# Side-chain swaps in a minibinder against a DUF2555 protein

The starting design is a helical minibinder of 91 residues, modelled against a DUF2555 domain-containing protein from Cyanophyceae.

Target sequence: MMKTSSISRQNIAAMSAIDVSELATRLEQDNYTHVFDGLQDWHLLRAIAFQRPELVEPYIHLLDLEPYDES

Starting binder sequence: SPLLRKILRMMRRWIREFDRLMEEELEEGGATERILRARFRAFVERILAEIDREAQKAADDPAFVRSVSRAIRKFYKKLEHILFRAIRRLQ

Folding the sequences together gives this model.
């Protein structure tokens, strides 16, 4: 099984606003074809928010997930 | 879906198990942030492998994959909250 952090490595310094917009669209559509891809995209967006917060400002709502429900 | 319900039950059990693991580390003394984070990484690696194995049984069902993918993110965030709570108790 792939480790989430190692397979999601990207050069955040080289990312454009368009790259982040495409990432946000995938997270918003939530139509992933593999069970771990959403987790990987979510981790990437969080890493971008830490390193280059200005790029993520329009998408901060995508980071604010409700934790798993105990029901 | 019976498989989805099984995976969700596994997640609930793992949340309780991880919560107990953090409490045990704190009670034993000598816990550090580095140790707690190492326990988290090992725990997550193991459980994601188990989810992957179970999810492969219905990997061609788009609705199932979407449901599990969404559940995994929320589940990860819950484990992370438990970890951070434990780290704060060290400080």
């Amino acid at each position: 099984m792939m480790k989430t952090s190692s397979i999601s490595r990207q050069n955040i310094a080289a990312m454009s606003a368009i790259d982040v917009s495409e990432l946000a669209t995938r997270l918003e559509q939530d139509n992933y074809t593999h069970v771990f891809d959403g987790l990987q995209d979510w981790h990437l967006l969080r890493a971008i928010a830490f390193q280059r917060p200005e790029l993520v400002e329009p998408y901060i709502h995508l980071l604010d997930l409700e934790p798993y429900d105990e029901s | 879906s019976p498989l989805l319900r099984k995976i969700l039950r596994m997640m609930r059990r793992w949340i309780r198990e991880f919560d107990r693991l953090m409490e045990e580390e704190l009670e034993e003394g000598g816990a550090t942030e580095r140790i707690l984070r190492a326990r988290f990484r090992a725990f997550v690696e193991r459980i994601l492998a188990e989810i992957d194995r179970e999810a492969q049984k219905a990997a061609d069902d788009p609705a199932f994959v979407r449901s599990v993918s969404r559940a995994i993110r929320k589940f990860y965030k819950k484990l992370e909250h438990i970890l951070f709570r434990a780290i704060r108790r060290l400080q």

The binder's third helix supplies most of the interface. Its V65, V68, S69 and I72 gather around target V35, while its Y76 and K77 lie against target L39 and W42, respectively. Salt bridges join binder R70 and R73 to target D30, and binder E80 to target R46. The second helix covers target F36, and the first meets target Y68.

All structures and outcomes here come from computation, and none from measurement. Each candidate is built on the current lead, the best-scoring design up to that point.

## R66Q, S69H and I72K

Three swaps fall in helix 3, where R66 grazes target D30, S69 rests on target V35, and I72 contacts target V35, F36 and L39. The candidate scores far below the starting design and is dropped. The model cannot place it reliably. A charge in the hydrophobic patch or a ring crowding target V35 could be responsible, but the effects cannot be separated.

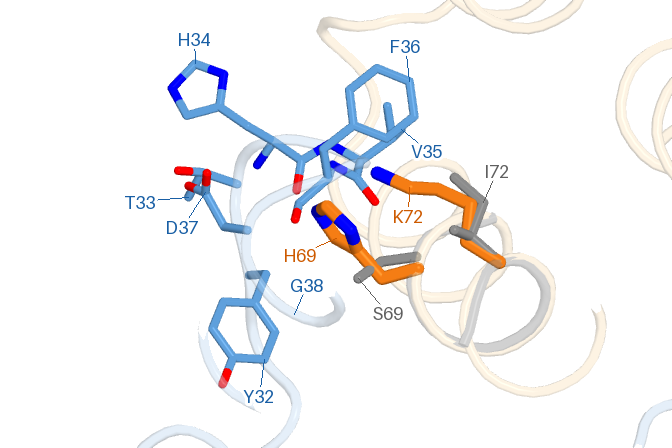
S69H and I72K are overlaid on the earlier pose near target V35 and F36, with old side chains gray, new ones orange and target residues blue. Only one of the repeated predictions is pictured each time, with dashes for its possible hydrogen bonds; some don't hold up in repeat predictions, and the text doesn't count them.

## L48I and H81N

Binder L48, in helix 2, touches target M1 and F36, whereas H81, in helix 3, has no consistent partner. Swapping both leaves predicted binding about the same, so the starting design stays. I48 keeps target F36, binder I51 joins it there, and N81 brushes target P67. Binder K77 loses its hydrogen bond to the backbone of target L65, so small gains and losses may cancel.

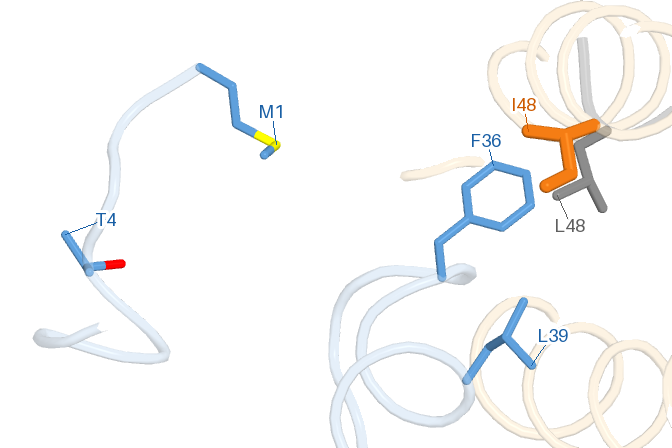
L48I is shown with target M1, T4, F36 and L39.

## A49M and K78N

In helix 2, A49 makes no lasting contact, and in helix 3, K78 lies against target Y68. This candidate scores level with the current lead and is not kept. M49 also finds no partner and N78 still meets target Y68, which probably explains why so little changes.

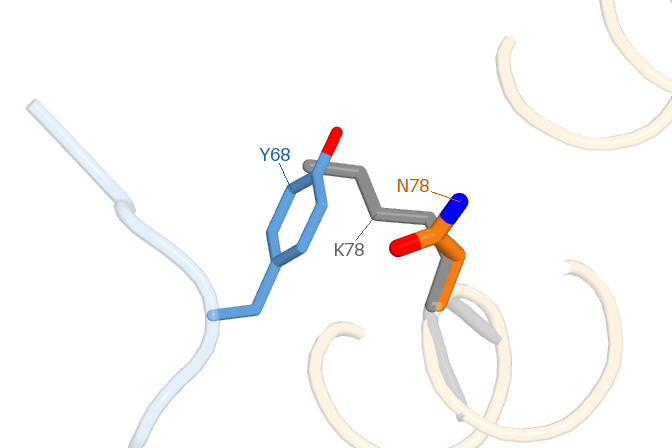
K78N appears beside target Y68, with the old binder overlaid on the new pose.

## F75A, Y76R and E80D

Along helix 3, F75 skims target Y68, Y76 sits on target L39 and H43, and E80 pairs with target R46. Together the swaps are predicted to diminish binding greatly, and they are discarded. No dependable bound structure emerges. Arginine may be a poor substitute for a ring against leucine, and the shorter aspartate may fall short of target R46.

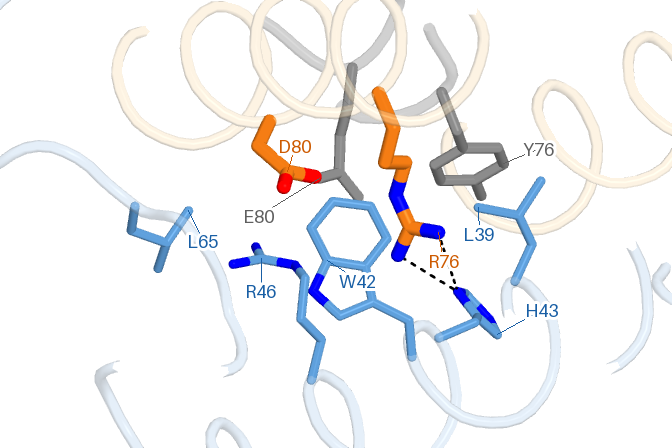
Y76R and E80D are drawn with target L39, W42, H43 and R46.

## E45D and K74R

Both swaps conserve charge. E45, in helix 2, has only glancing contact with target M1, as K74, in helix 3, has with target E66 and Y68. By the model, the candidate is about as likely to bind as the current lead, which stands. R74 settles against target Y68 and their backbones form a hydrogen bond, while binder I51 reaches target F36. These added contacts bring no evident benefit here.

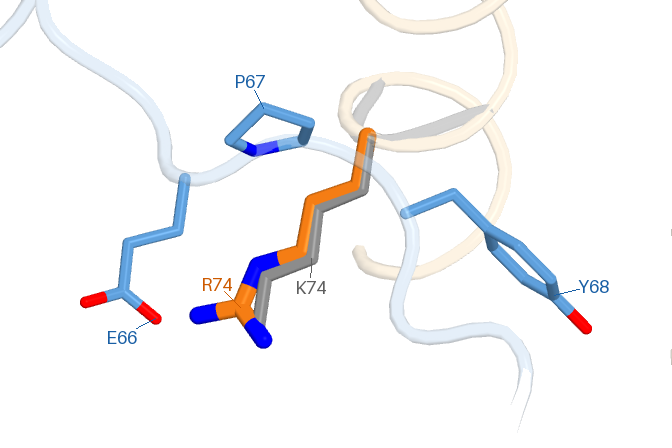
K74R is shown alongside target E66, P67 and Y68.

## E45S, A49E and S69Y

Binder E45 and A49 contribute little from helix 2, whereas S69, in helix 3, directly adjoins target V35. The resulting design is far inferior by the score and is set aside. Its position on the target is uncertain. As with histidine earlier, a large ring may not fit at position 69, although neither swap is tested alone.

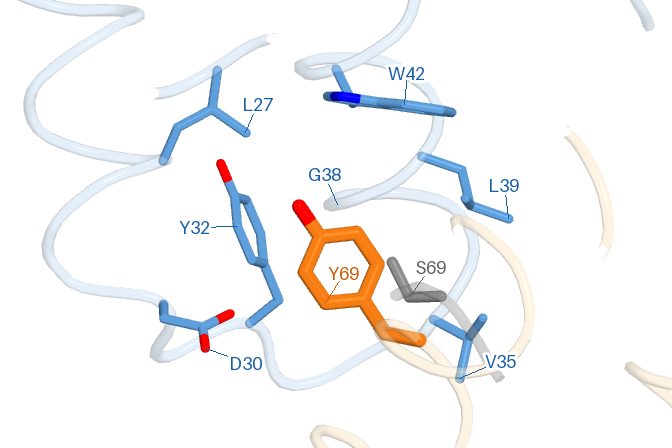
S69Y appears among target D30, Y32, V35 and G38.

## R70K, Y76F and E80A

In helix 3, R70 and E80 form salt bridges with target D30 and R46, respectively, and Y76 contacts target L39 and H43. The candidate is predicted to bind much more weakly and goes no further. The model finds no convincing arrangement for it. Alanine cannot pair with target R46, which is one plausible cause, but the missing tyrosine hydroxyl or the lysine may also matter.

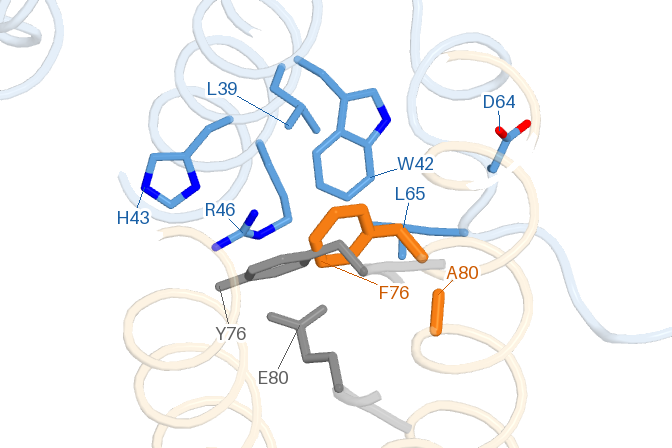
Y76F and E80A are shown with target L39, H43 and R46.

## R34A and K77M

R34, in helix 2, has no regular target partner. K77, in helix 3, leans on target W42 and L65 and hydrogen-bonds to the latter's backbone. The score hardly moves, and neither swap is retained. M77 keeps only target W42, binder K78 leaves target Y68, and binder R70 adds packing against target D30. Nonpolar contact thus appears sufficient at position 77.

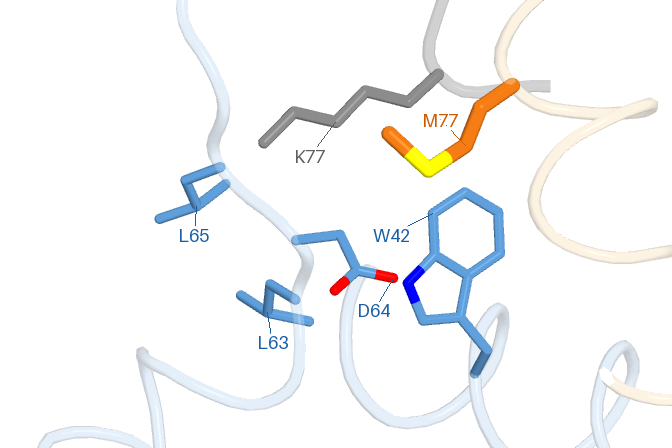
K77M is drawn near target W42, L63, D64 and L65.

## L8E and L48A

L8, in helix 1, hydrogen-bonds through its backbone to target Y68, and L48, in helix 2, touches target M1 and F36. The pair is predicted to boost binding, and this candidate becomes the current lead. E8 only grazes target Y68, while A48 and binder I51 both contact target F36. Alanine may give that ring more room, but the I51 contact also appears in candidates with unchanged scores, and the glutamate may contribute.

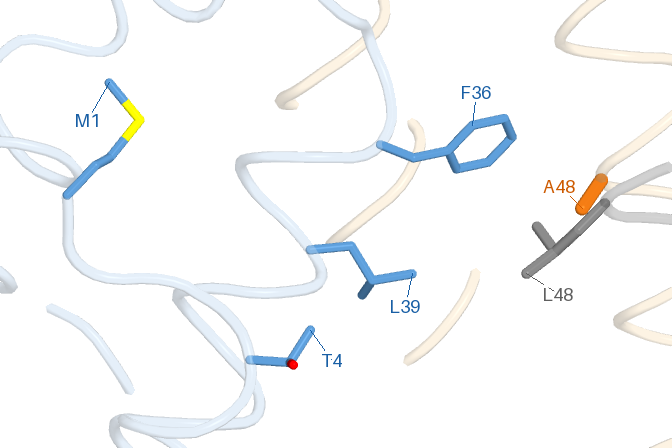
L48A is shown with target M1, T4, F36 and L39.

## E8D and I72V

The newly placed E8 brushes target Y68, and I72, in helix 3, spans target V35, F36 and L39. Shortening both makes no appreciable difference to predicted binding, so the current lead is unchanged. V72 gives up target V35 but holds the other two, and D8 hydrogen-bonds to target Y68. Position 72 seems to tolerate a smaller hydrophobic residue, perhaps helped by gains elsewhere.

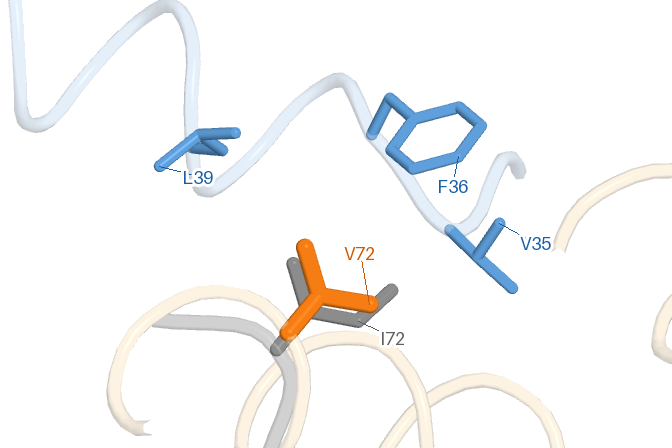
I72V appears beside target V35, F36 and L39.

## A48L and D52M

A48 and D52 lie a turn apart in helix 2, both against target F36. With leucine restored and methionine added, the candidate is far less likely to bind, by the model, and is rejected. No trustworthy complex is predicted. Since the starting design accommodates L48, crowding by methionine, alone or with the leucine, is the likelier explanation.

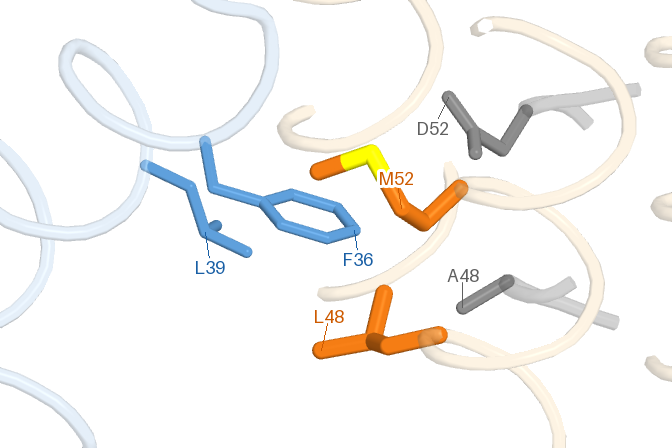
A48L and D52M are drawn with target F36 and L39.

## V68K and K78D

In helix 3, V68 contacts target V35 and K78 contacts target Y68. The candidate scores below the current lead and is not adopted. Neither new residue keeps a stable contact, and the binder shifts: its I51 and D52 leave target F36, its V44 arrives there, and its A55 leaves target V35. Lysine probably suits that valine poorly, and aspartate may be repelled by the target's acidic tail.

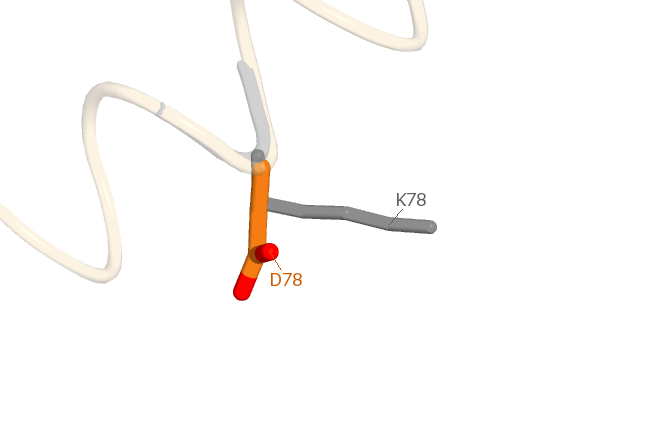
K78D is shown with the old binder overlaid on the new pose and no target residue near enough to draw.

## D52N, V65E and K74T

Binder D52, in helix 2, meets target F36, while V65 and K74, in helix 3, meet target T33 and Y68, respectively. These swaps are predicted to diminish binding sharply, and none is carried forward. The binding mode is unresolved, so contacts cannot identify the cause. A charge at the edge of the hydrophobic patch, at position 65, is one possibility.

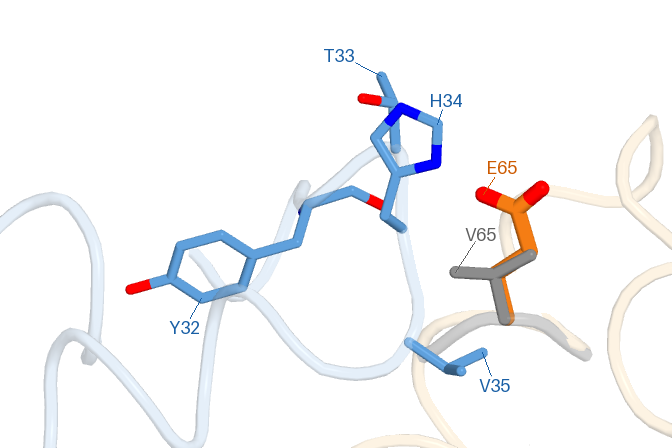
V65E is overlaid on the earlier pose near target Y32, T33, H34 and V35.

## M11I, D52G and K74R

Each helix receives one swap. Binder M11 and K74 both rest on target Y68, and D52 on target F36. Predicted to bind more tightly, this candidate takes over as the current lead. I11 keeps target Y68, and G52 scarcely reaches target F36. R74 lies along target Y68, with a hydrogen bond between their backbones and another to the backbone of target E66. Because K74R brings no gain alongside E45D, the benefit may depend on reduced bulk at 52, on I11, or on the combination.

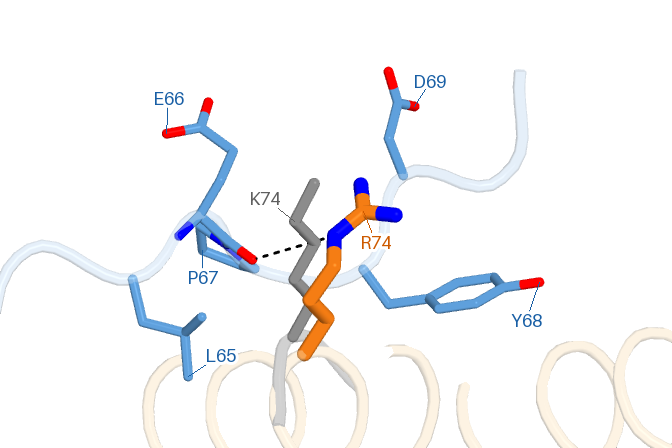
K74R appears with the target segment from L65 to D69.

## E8Y and R74F

E8, in helix 1, lightly touches target Y68, while R74, in helix 3, engages target E66 and Y68. The doubly aromatic candidate scores far below the current lead and is abandoned. Y8 finds no steady partner, and F74 loses the hydrogen bonds and most of the packing. Binder I11 and I15 also part from target Y68, and binder R12 from target E70, suggesting that the hold on the target's tail loosens.

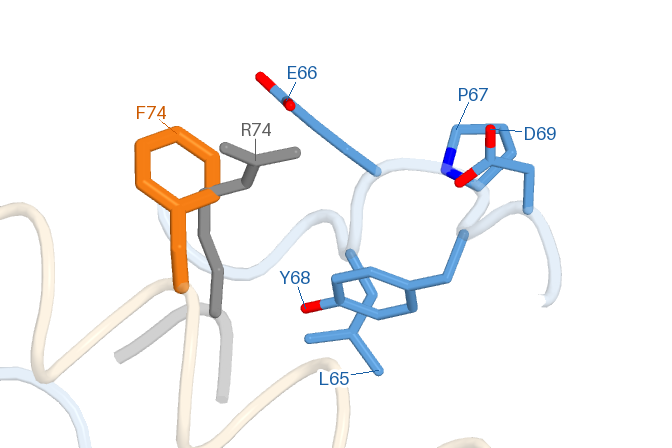
R74F is shown near target E66, P67 and Y68.

## R41D and K77V

R41, in helix 2, makes no persistent contact, and K77, in helix 3, now touches target W42 and P67. The candidate is superior by the score, and both swaps are kept. V77 contacts target W42, L65 and P67, and D41 just reaches target K3. Binder I15 gains target E70, although binder R74 loses its hydrogen bond to target E66. Valine plausibly suits this nonpolar surface, but methionine there gives no gain, so shape or the charge reversal at 41 may count.

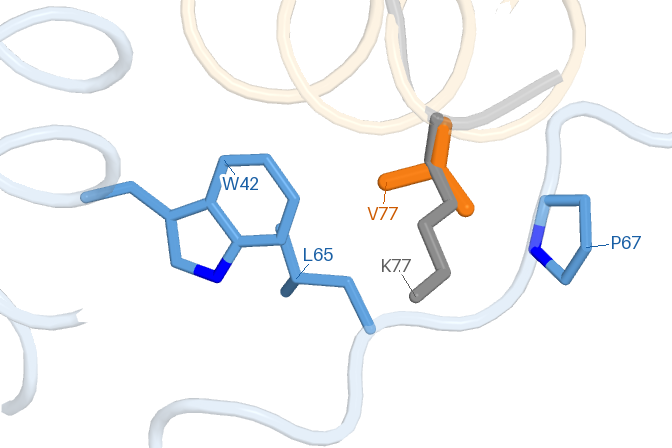
K77V is drawn with target W42, L65 and P67.

## The final design and what the predictions favor

The best design carries L8E, M11I, R41D, L48A, D52G, K74R and K77V. It scores far above the starting design, and its interface is predicted with confidence.

Final binder sequence: SPLLRKIERMIRRWIREFDRLMEEELEEGGATERILRARFDAFVERIAAEIGREAQKAADDPAFVRSVSRAIRRFYVKLEHILFRAIRRLQ

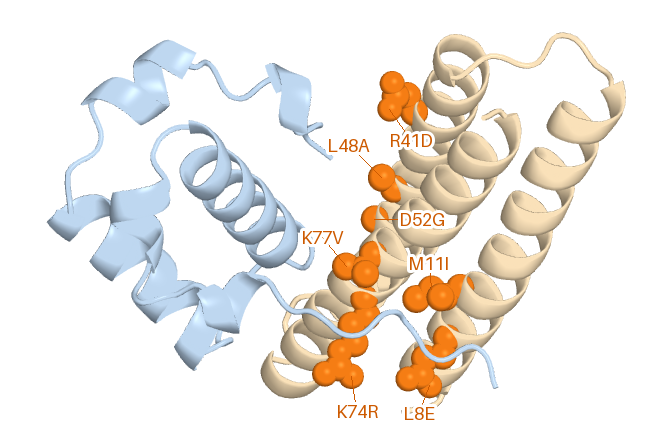
The whole final complex shows the target in pale blue, the binder in pale orange, and side chains that differ from the start as orange spheres.

Because swaps always come in groups, preferences at single positions remain inferences. The predictions favor compact, uncharged side chains around target V35, F36 and L39: binder V65, V68, a small residue at 69, and isoleucine or valine at 72. Helix 2 fares best with I51 and A55 on this patch and little bulk at 48 and 52.

The favored designs also keep binder Y76 against target L39 and H43, flanked by salt bridges from binder R70 and R73 to target D30 and from binder E80 to target R46. Position 77 needs no charge, and valine fits against target W42, L65 and P67. Binder I11, I15 and R74 hold target Y68, while binder K78 pairs with target E70.

By the model, the changes to avoid are charges at binder positions 65, 68 and 72, rings at 69 and 74, combined bulk at 48 and 52, an acid at 78, and joint replacement of Y76 and E80.